Designing a minibinder against a bacterial plasmid stabilization protein

Target sequence: MNSAKFDPEAQAEFLSAVMYYEKCQEGLGRRFRLLVESAVQKIVESPFIYRTLKAPFRRYLLPKFPYSIIYSIEPDHIRIIAVAHNKRKPGYWSNRFQNLQKSSDK

Starting binder, 94 residues: DEEELEEFIDLIIDGINDFTEEKGLPELDVEEFKDDVEEAKEKEGLSKSSIYEIGKQHMYEIIEDDPELKDEFDEAMKELLDENGLSEVYEFDQ

Predicted structure:
């Protein structure tokens, strides 16, 4: 596994959260961004150690922020499905997997 | 070595449950933790670092939305690892 790709909605969630935290306190958005980037690197390096919610979705819980990275392991990359606030409805991102995937038959 | 990793798993379990007892938090679900460790072993192999990462994820689920308590846990675990000569387990990203 060599790379991660953000779904468009996950990228939007990520940017929105960065902007939100920067408005809360100067520099906090940067800290959030760096933690998400570090988390994505950890996921790419060891994709199978983080908990499966419901196949194929896995969750990485961030330190310091109430956010999770929702991802799936694709044949040639890690797909970042959501940058999700922990208080949002569980599984709200689940339709993103179906909308972006052409075929699940392997 | 498998025996060394089993001892490390027990160290992580004990450290987590010492912390949860001190803070009045729910105990670690040891069966779920060991199930996740076994899956990781099957899929990509294990290291002390991967076991530690799995433990942190389980603890973060118990702690939920308390970033200060997450920081306290992280520091308690680093201290435990240091006391056992295992500081190399946590990476320089701390």
């Amino acid at each position: 596994m060599n790379s991660a790709k953000f779904d468009p909605e996950a990228q939007a969630e990520f940017l929105s959260a960065v902007m939100y935290y920067e408005k809360c306190q100067e520099g906090l958005g940067r800290r959030f961004r760096l933690l998400v980037e570090s988390a994505v690197q950890k996921i790419v390096e060891s994709p199978f150690i983080y908990r499966t919610l419901k196949a194929p979705f896995r969750r990485y819980l961030l330190p310091k922020f109430p956010y999770s990275i929702i991802y799936s392991i694709e044949p040639d990359h890690i797909r970042i499905i959501a940058v999700a606030h922990n208080k949002r409805k569980p599984g709200y991102w689940s339709n993103r997997f179906q909308n972006l995937q052409k075929s699940s038959d392997k | 070595d498998e025996e060394e990793l089993e001892e490390f798993i027990d160290l992580i379990i004990d450290g987590i449950n010492d912390f949860t007892e001190e803070k009045g938090l729910p105990e670690l679900d040891v069966e779920e933790f060991k199930d996740d460790v076994e899956e990781a072993k099957e899929k990509e192999g294990l290291s002390k670092s991967s076991i530690y990462e799995i433990g942190k994820q389980h603890m973060y689920e118990i702690i939920e939305d308390d970033p200060e308590l997450k920081d306290e846990f992280d520091e308690a675990m680093k201290e435990l690892l240091d006391e056992n000569g295992l500081s190399e387990v946590y990476e320089f990203d701390q």

The starting binder lay mainly with helices 2 and 3 against a target loop bearing F48, I49, Y50 and R51, and a strand leading to L61. Basic target residues, including K42, R58, R59 and K64, surrounded these. All structures and effects on binding were computed, not measured. Each step made several changes to the binder and was compared with the reference, the best design up to that point.

1. E32V, D36E, E39K and E44P altered helix 2. E32 and D36 had paired with target R51, E39 with target R58, and E44 had packed and hydrogen-bonded against the target's S46–I49 loop. The variant was predicted to bind far more weakly. None of the new residues held a steady contact. Lost salt bridges probably contributed, and proline may have distorted the helix.

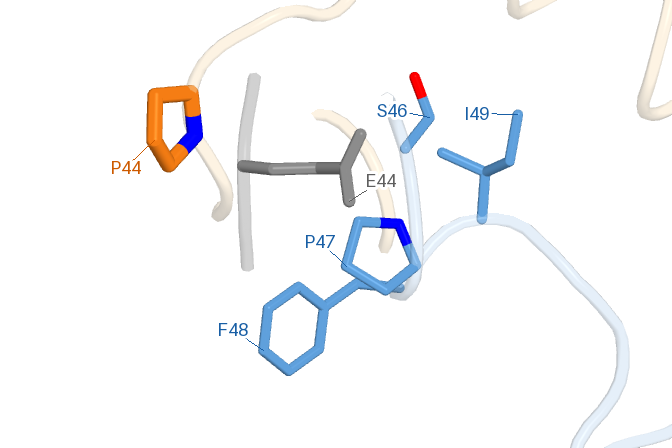
E44P beside target S46, P47, F48 and I49, with the old side chain gray, the new one orange and target residues blue. In every panel, a dashed line is a polar contact in that particular model; a bond that most other predictions lack is treated as absent in the text.

2. A40M and S50G replaced two residues resting on target I49. D65M changed a loop residue that grazed the target, and D93S removed a partner of target K42. This design ranked much lower. M65 packed against target P66 and H85–K87, but G50 and binder I54 largely lost target I49, and S93 offered only a backbone hydrogen bond. These losses apparently outweighed the gain.

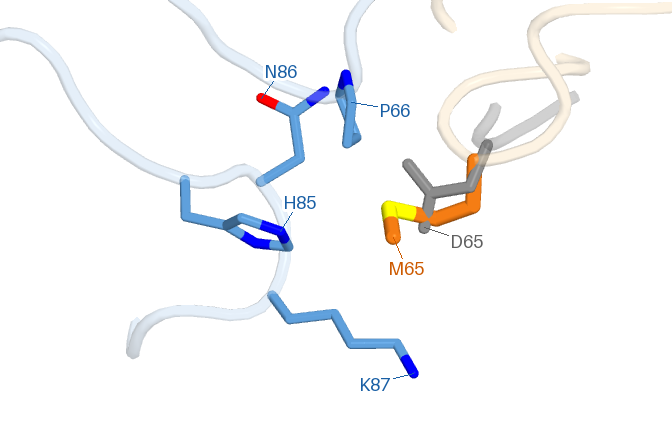
D65M with target P66, H85, N86 and K87.

3. E32H and H58E changed two neighbors of target R51, while A40K lengthened a residue touching target I49. The set was predicted to be very damaging, and no reliable complex emerged. Lysine may have fitted poorly where alanine had met a hydrophobic side chain.

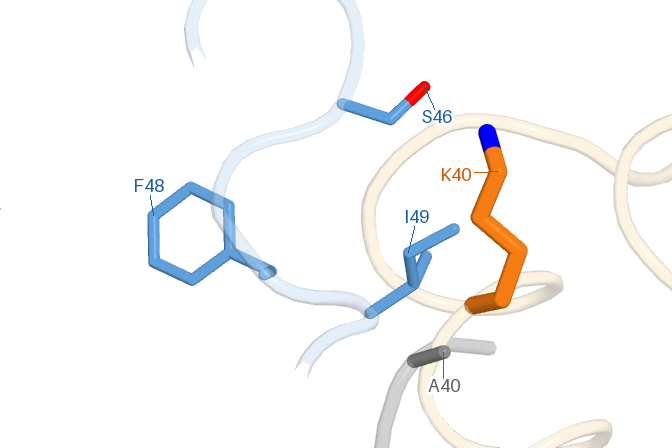
A40K with target S46, F48 and I49.

4. A40F, E53Y, Y60M and E61T came next. A40 had touched target I49, E53 target K42, I49 and Y50, and binder Y60 target L61–P63. E61 had bridged target R51 and R59. The variant ranked far lower and had no dependable binding position. Removing two acids from a basic site was one plausible cause.

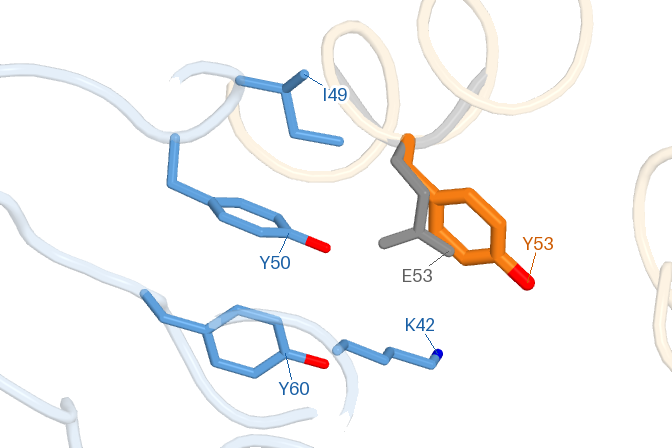
E53Y, overlaid on the reference pose, with target K42, I49, Y50 and Y60.

5. D36H and E53K replaced the partners of target R51 and K42, while K43A and E44D shortened residues lying on target F48. Much weaker binding was predicted. H36 found a backbone hydrogen bond to target I49 and A43 still touched target F48, but both salt bridges vanished. D44 scarcely reached the loop, suggesting that glutamate's length mattered as well as its charge.

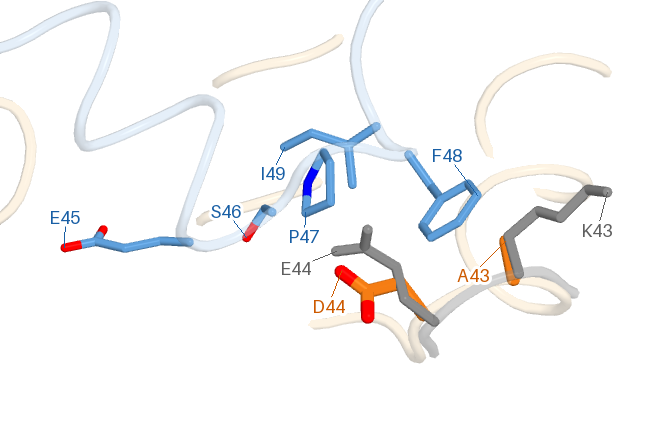
E44D and K43A with target E45, S46, P47, F48 and I49.

6. S50F enlarged a residue touching target I49. E64I and F92H changed two with no steady target contact. The design was predicted to bind more tightly and became the reference. F50 packed on target S46 and I49, and I64 on target L61 and N86, while H92 made no lasting contact. Added nonpolar packing probably outweighed the loss of E44's hydrogen bond to target S46 and E53's contact with target I49, although no single change could be credited.

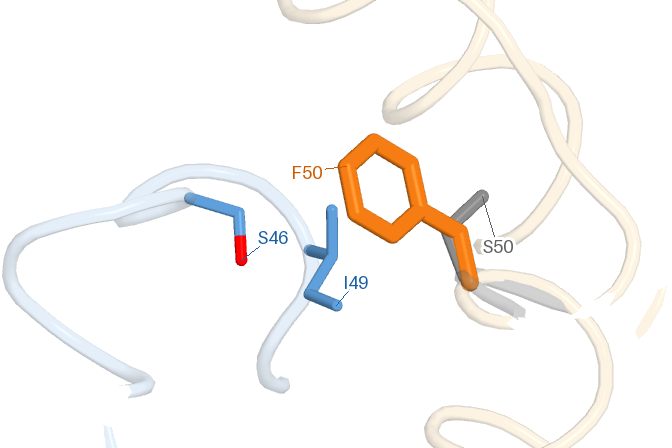
S50F with target S46 and I49.

7. D36A and E61K replaced two acids paired with target R51. F50Y added a hydroxyl to the ring on target S46 and I49, and Y60Q removed the ring on target L61–P63. The result ranked far lower, without a credible pose. Lysine at 61 would have faced two target arginines, making repulsion a likely factor.

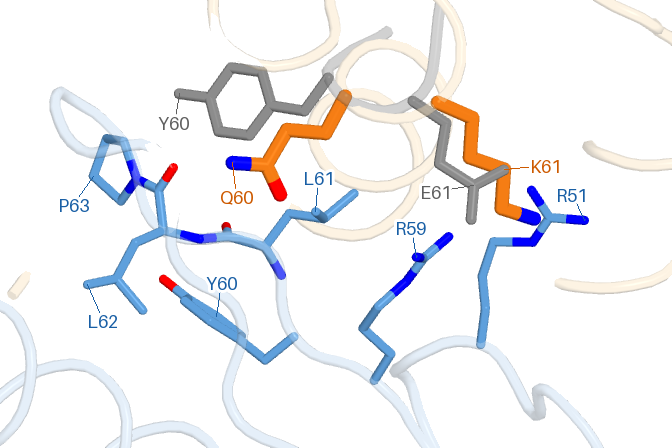
E61K and Y60Q, overlaid on the reference pose, with target R51, R59, Y60, L61, L62 and P63.

8. K43Y and F50E changed residues on the target's S46–I49 loop. K70I removed a hydrogen bond to the target L62 backbone, and D71W a salt bridge to target K64. Together they were predicted to be strongly damaging. Y43 still touched target F48 and E50 hydrogen-bonded to target S46, but I70 and W71 made little or no contact. Binder E44 also lost most of its hold, so both ends of the interface seemed to loosen.

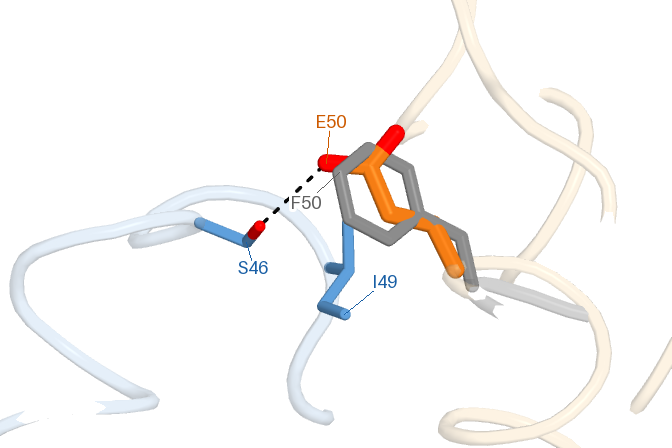
F50E with target S46 and I49.

9. E44D and F50H again altered the contacts with that loop. Q57E changed a residue that packed on target Y50, Y60 and L61 and hydrogen-bonded to the L61 backbone, and Y60N shortened its neighbor on target L61–P63. The variant ranked much lower, with no trustworthy complex. Glutamate lacks glutamine's amide hydrogen donor, which may have been one of several losses.

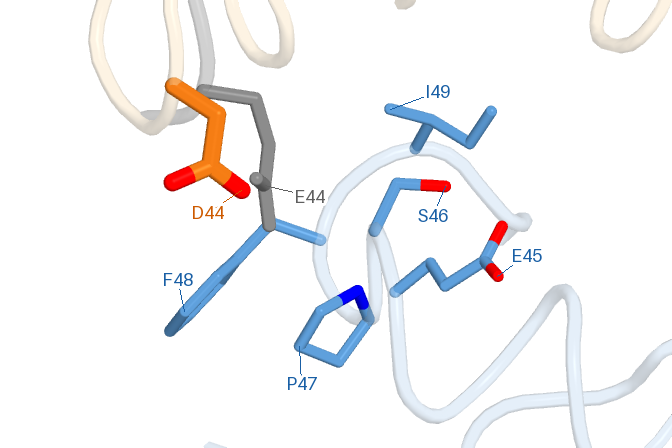
E44D, overlaid on the reference pose, with target E45, S46, P47, F48 and I49.

10. S49R, K78Y and E91A changed residues with no steady target contact, and D65N one that brushed target K87. The combination was predicted to be advantageous and was carried forward as the reference. N65 still only brushed target K87, and the others stayed clear, so the contacts did not explain the gain.

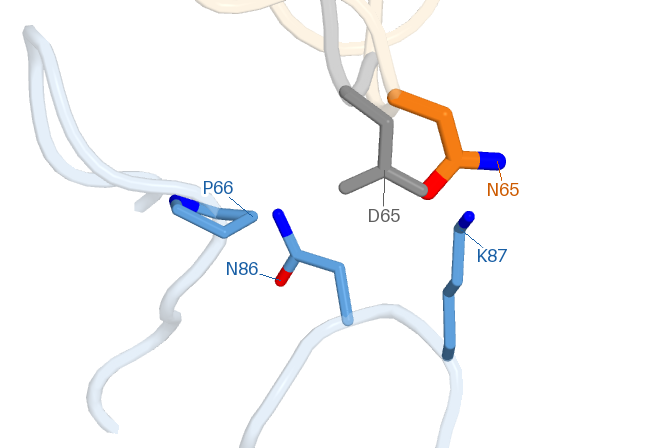
D65N with target P66, N86 and K87.

11. E53F, I54A, Q57D and I64T followed. The old residues had met target K42 and Y50, target I49, the target Y50/Y60/L61 patch, and target L61 and N86, respectively. The design ranked far below the reference and could not be placed with confidence. Three shorter side chains and a lost salt bridge probably left too little to hold it.

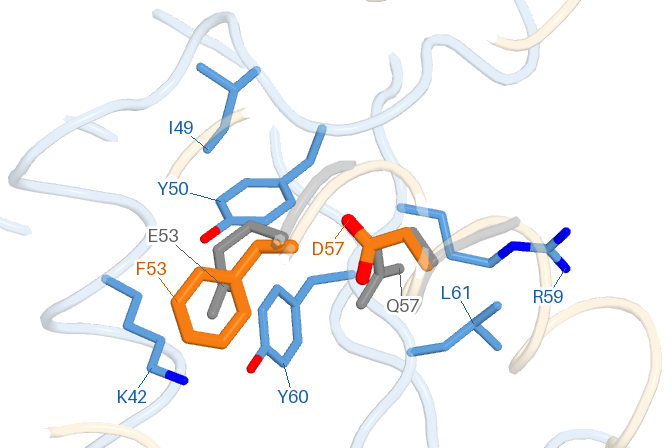
Q57D and E53F, overlaid on the reference pose, with target K42, I49, Y50, R59, Y60 and L61.

12. K43F changed the residue on target F48. E53Q and K56Q neutralized the acid paired with target K42 and the lysine close to it. The variant was predicted to bind much more weakly. F43 still packed on target F48, and Q53 touched target I49 and kept the hydrogen bond to target Y50. The missing salt bridge was a likely cost, which relieving the like-charge contact did not offset.

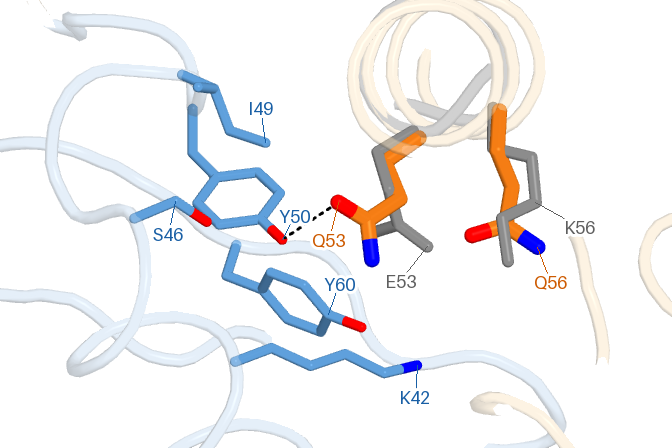
E53Q and K56Q with target K42, S46, I49, Y50 and Y60.

13. E32I and D93P removed acids paired with target R51 and K42. K43E reversed a charge beside target F48, and K70R replaced a donor to the backbone of target L62 and F65. This design ranked lower. E43 and R70 preserved those contacts, whereas I32 and P93 made almost none, pointing to the two lost salt bridges.

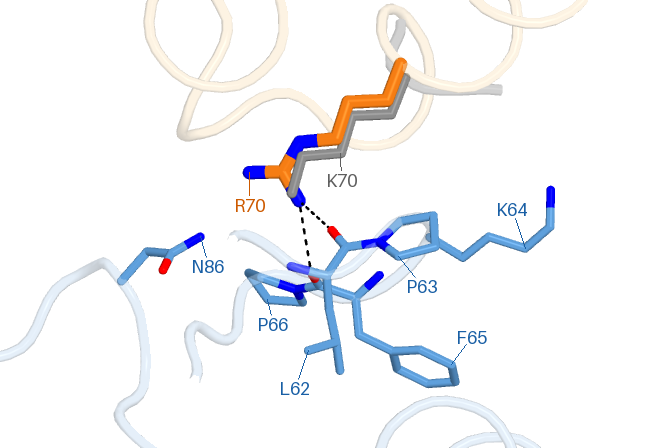
K70R with target L62, P63, K64, F65, P66 and N86.

14. E44Y put a ring in place of the glutamate on the target's S46–I49 loop, E61K reversed the charge facing target R51 and R59, and N65S changed a residue grazing target K87. The changes were predicted to be severely damaging and gave no reliable pose. As in step 7, repulsion at position 61 may have contributed.

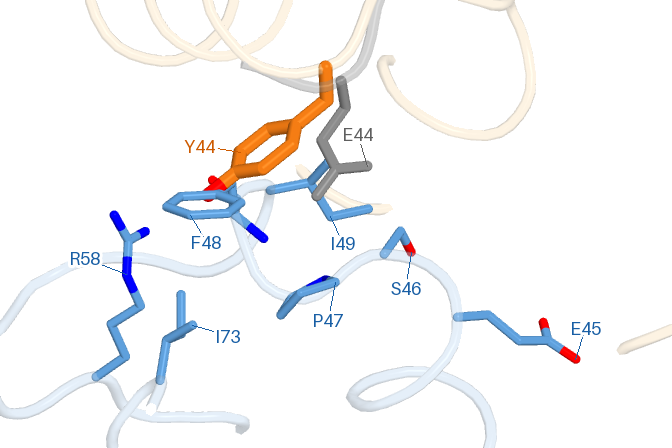
E44Y, overlaid on the reference pose, with target E45, S46, P47, F48, I49, R58 and I73.

15. E32D shortened a partner of target R51, K43R and F50H changed residues on the target's S46–I49 loop, and Q57K replaced the amide bonded to target L61. The variant ranked far lower, and its position was uncertain. An added positive charge probably suited this basic site poorly.

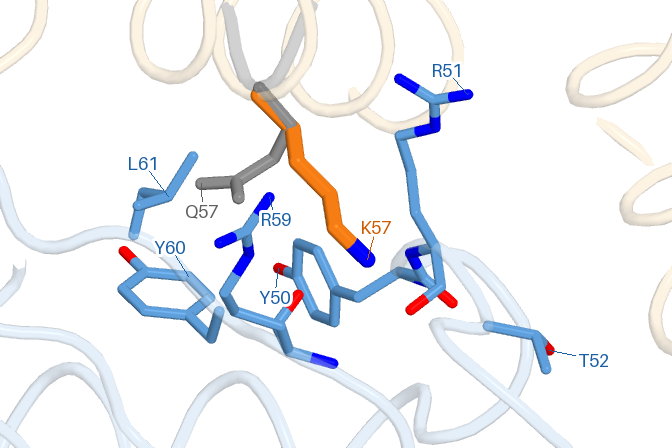
Q57K, overlaid on the reference pose, with target Y50, R51, T52, R59, Y60 and L61.

16. E32R, E39M and E53H replaced the partners of target R51, R58 and K42, and E44Q neutralized the residue bonded to the target F48 backbone. Far weaker binding was predicted, with no convincing complex. Losing four acids at once presumably removed much of the electrostatic attraction.

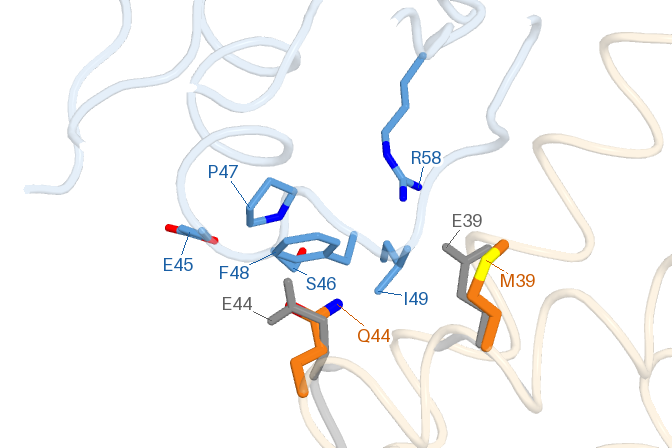
E44Q and E39M, overlaid on the reference pose, with target E45, S46, P47, F48, I49 and R58.

17. K43L changed the contact with target F48, while Q57L and I64K changed two residues touching target L61. The design ranked much lower and lacked a dependable pose. Leucine could not have kept Q57's hydrogen bond, and lysine may have packed less well than isoleucine.

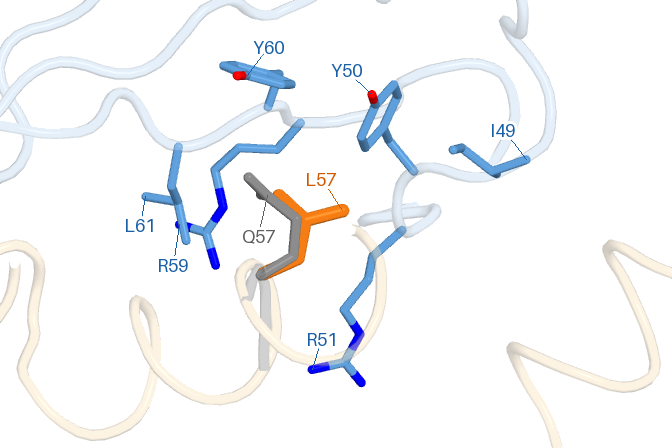
Q57L, overlaid on the reference pose, with target I49, Y50, R51, R59, Y60 and L61.

18. E44L and Q57M replaced the hydrogen-bonding partners of the target F48 and L61 backbones. P67M changed a residue on target P66, and D74L one grazing target P63. The set was predicted to be highly damaging, and no pose was reliable. Hydrophobic side chains apparently could not substitute for these polar contacts.

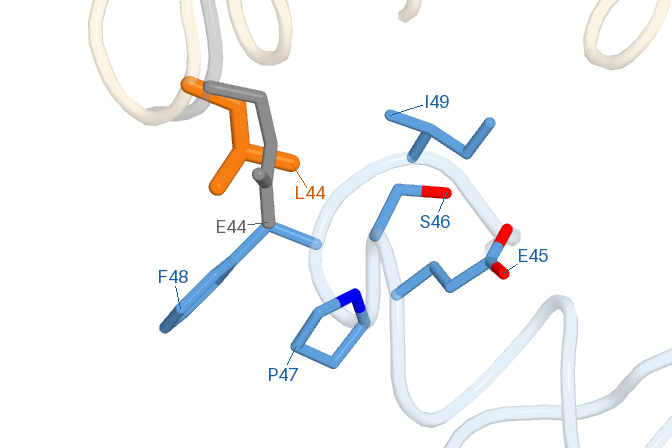
E44L, overlaid on the reference pose, with target E45, S46, P47, F48 and I49.

The best design was that of step 10, which ranked higher than the start and had a confidently predicted interface. It carried S49R, S50F, E64I, D65N, K78Y, E91A and F92H.

Final binder: DEEELEEFIDLIIDGINDFTEEKGLPELDVEEFKDDVEEAKEKEGLSKRFIYEIGKQHMYEIIINDPELKDEFDEAMYELLDENGLSEVYAHDQ

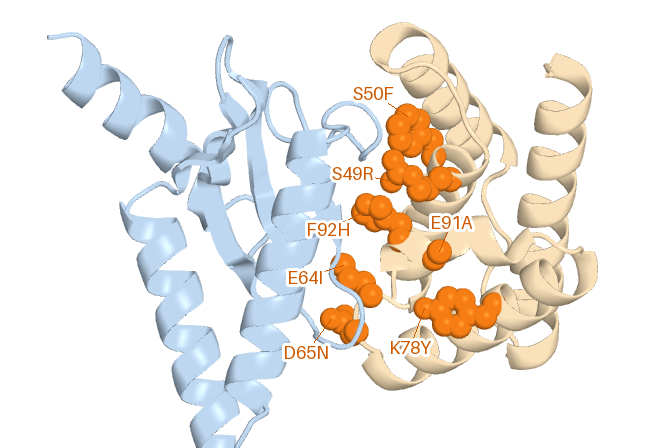
The final complex, with the target pale blue, the binder pale orange and side chains that differ from the start as orange spheres.

The predictions favored a binder that surrounded a packed center with acids: E32, D36 and E61 for target R51, E61 also for R59, E39 for R58, E53 and D93 for K42, and D71 for K64. In the center, they favored binder A40, F50 and I54 against target I49, and binder Y60 and I64 around target L61. Binder E44, Q57 and K70 supplied hydrogen bonds to the target backbone.

Every design that changed binder E44, E53, Q57, Y60 or E61 ranked far lower, even when the substitution was conservative. Because changes always came in groups, their individual weights remained uncertain. The predictions nevertheless argued against removing or reversing the interface acids, shortening E44, or trading backbone hydrogen bonds for hydrophobic bulk. Both gains came from changes at positions that had made little or no contact with the target.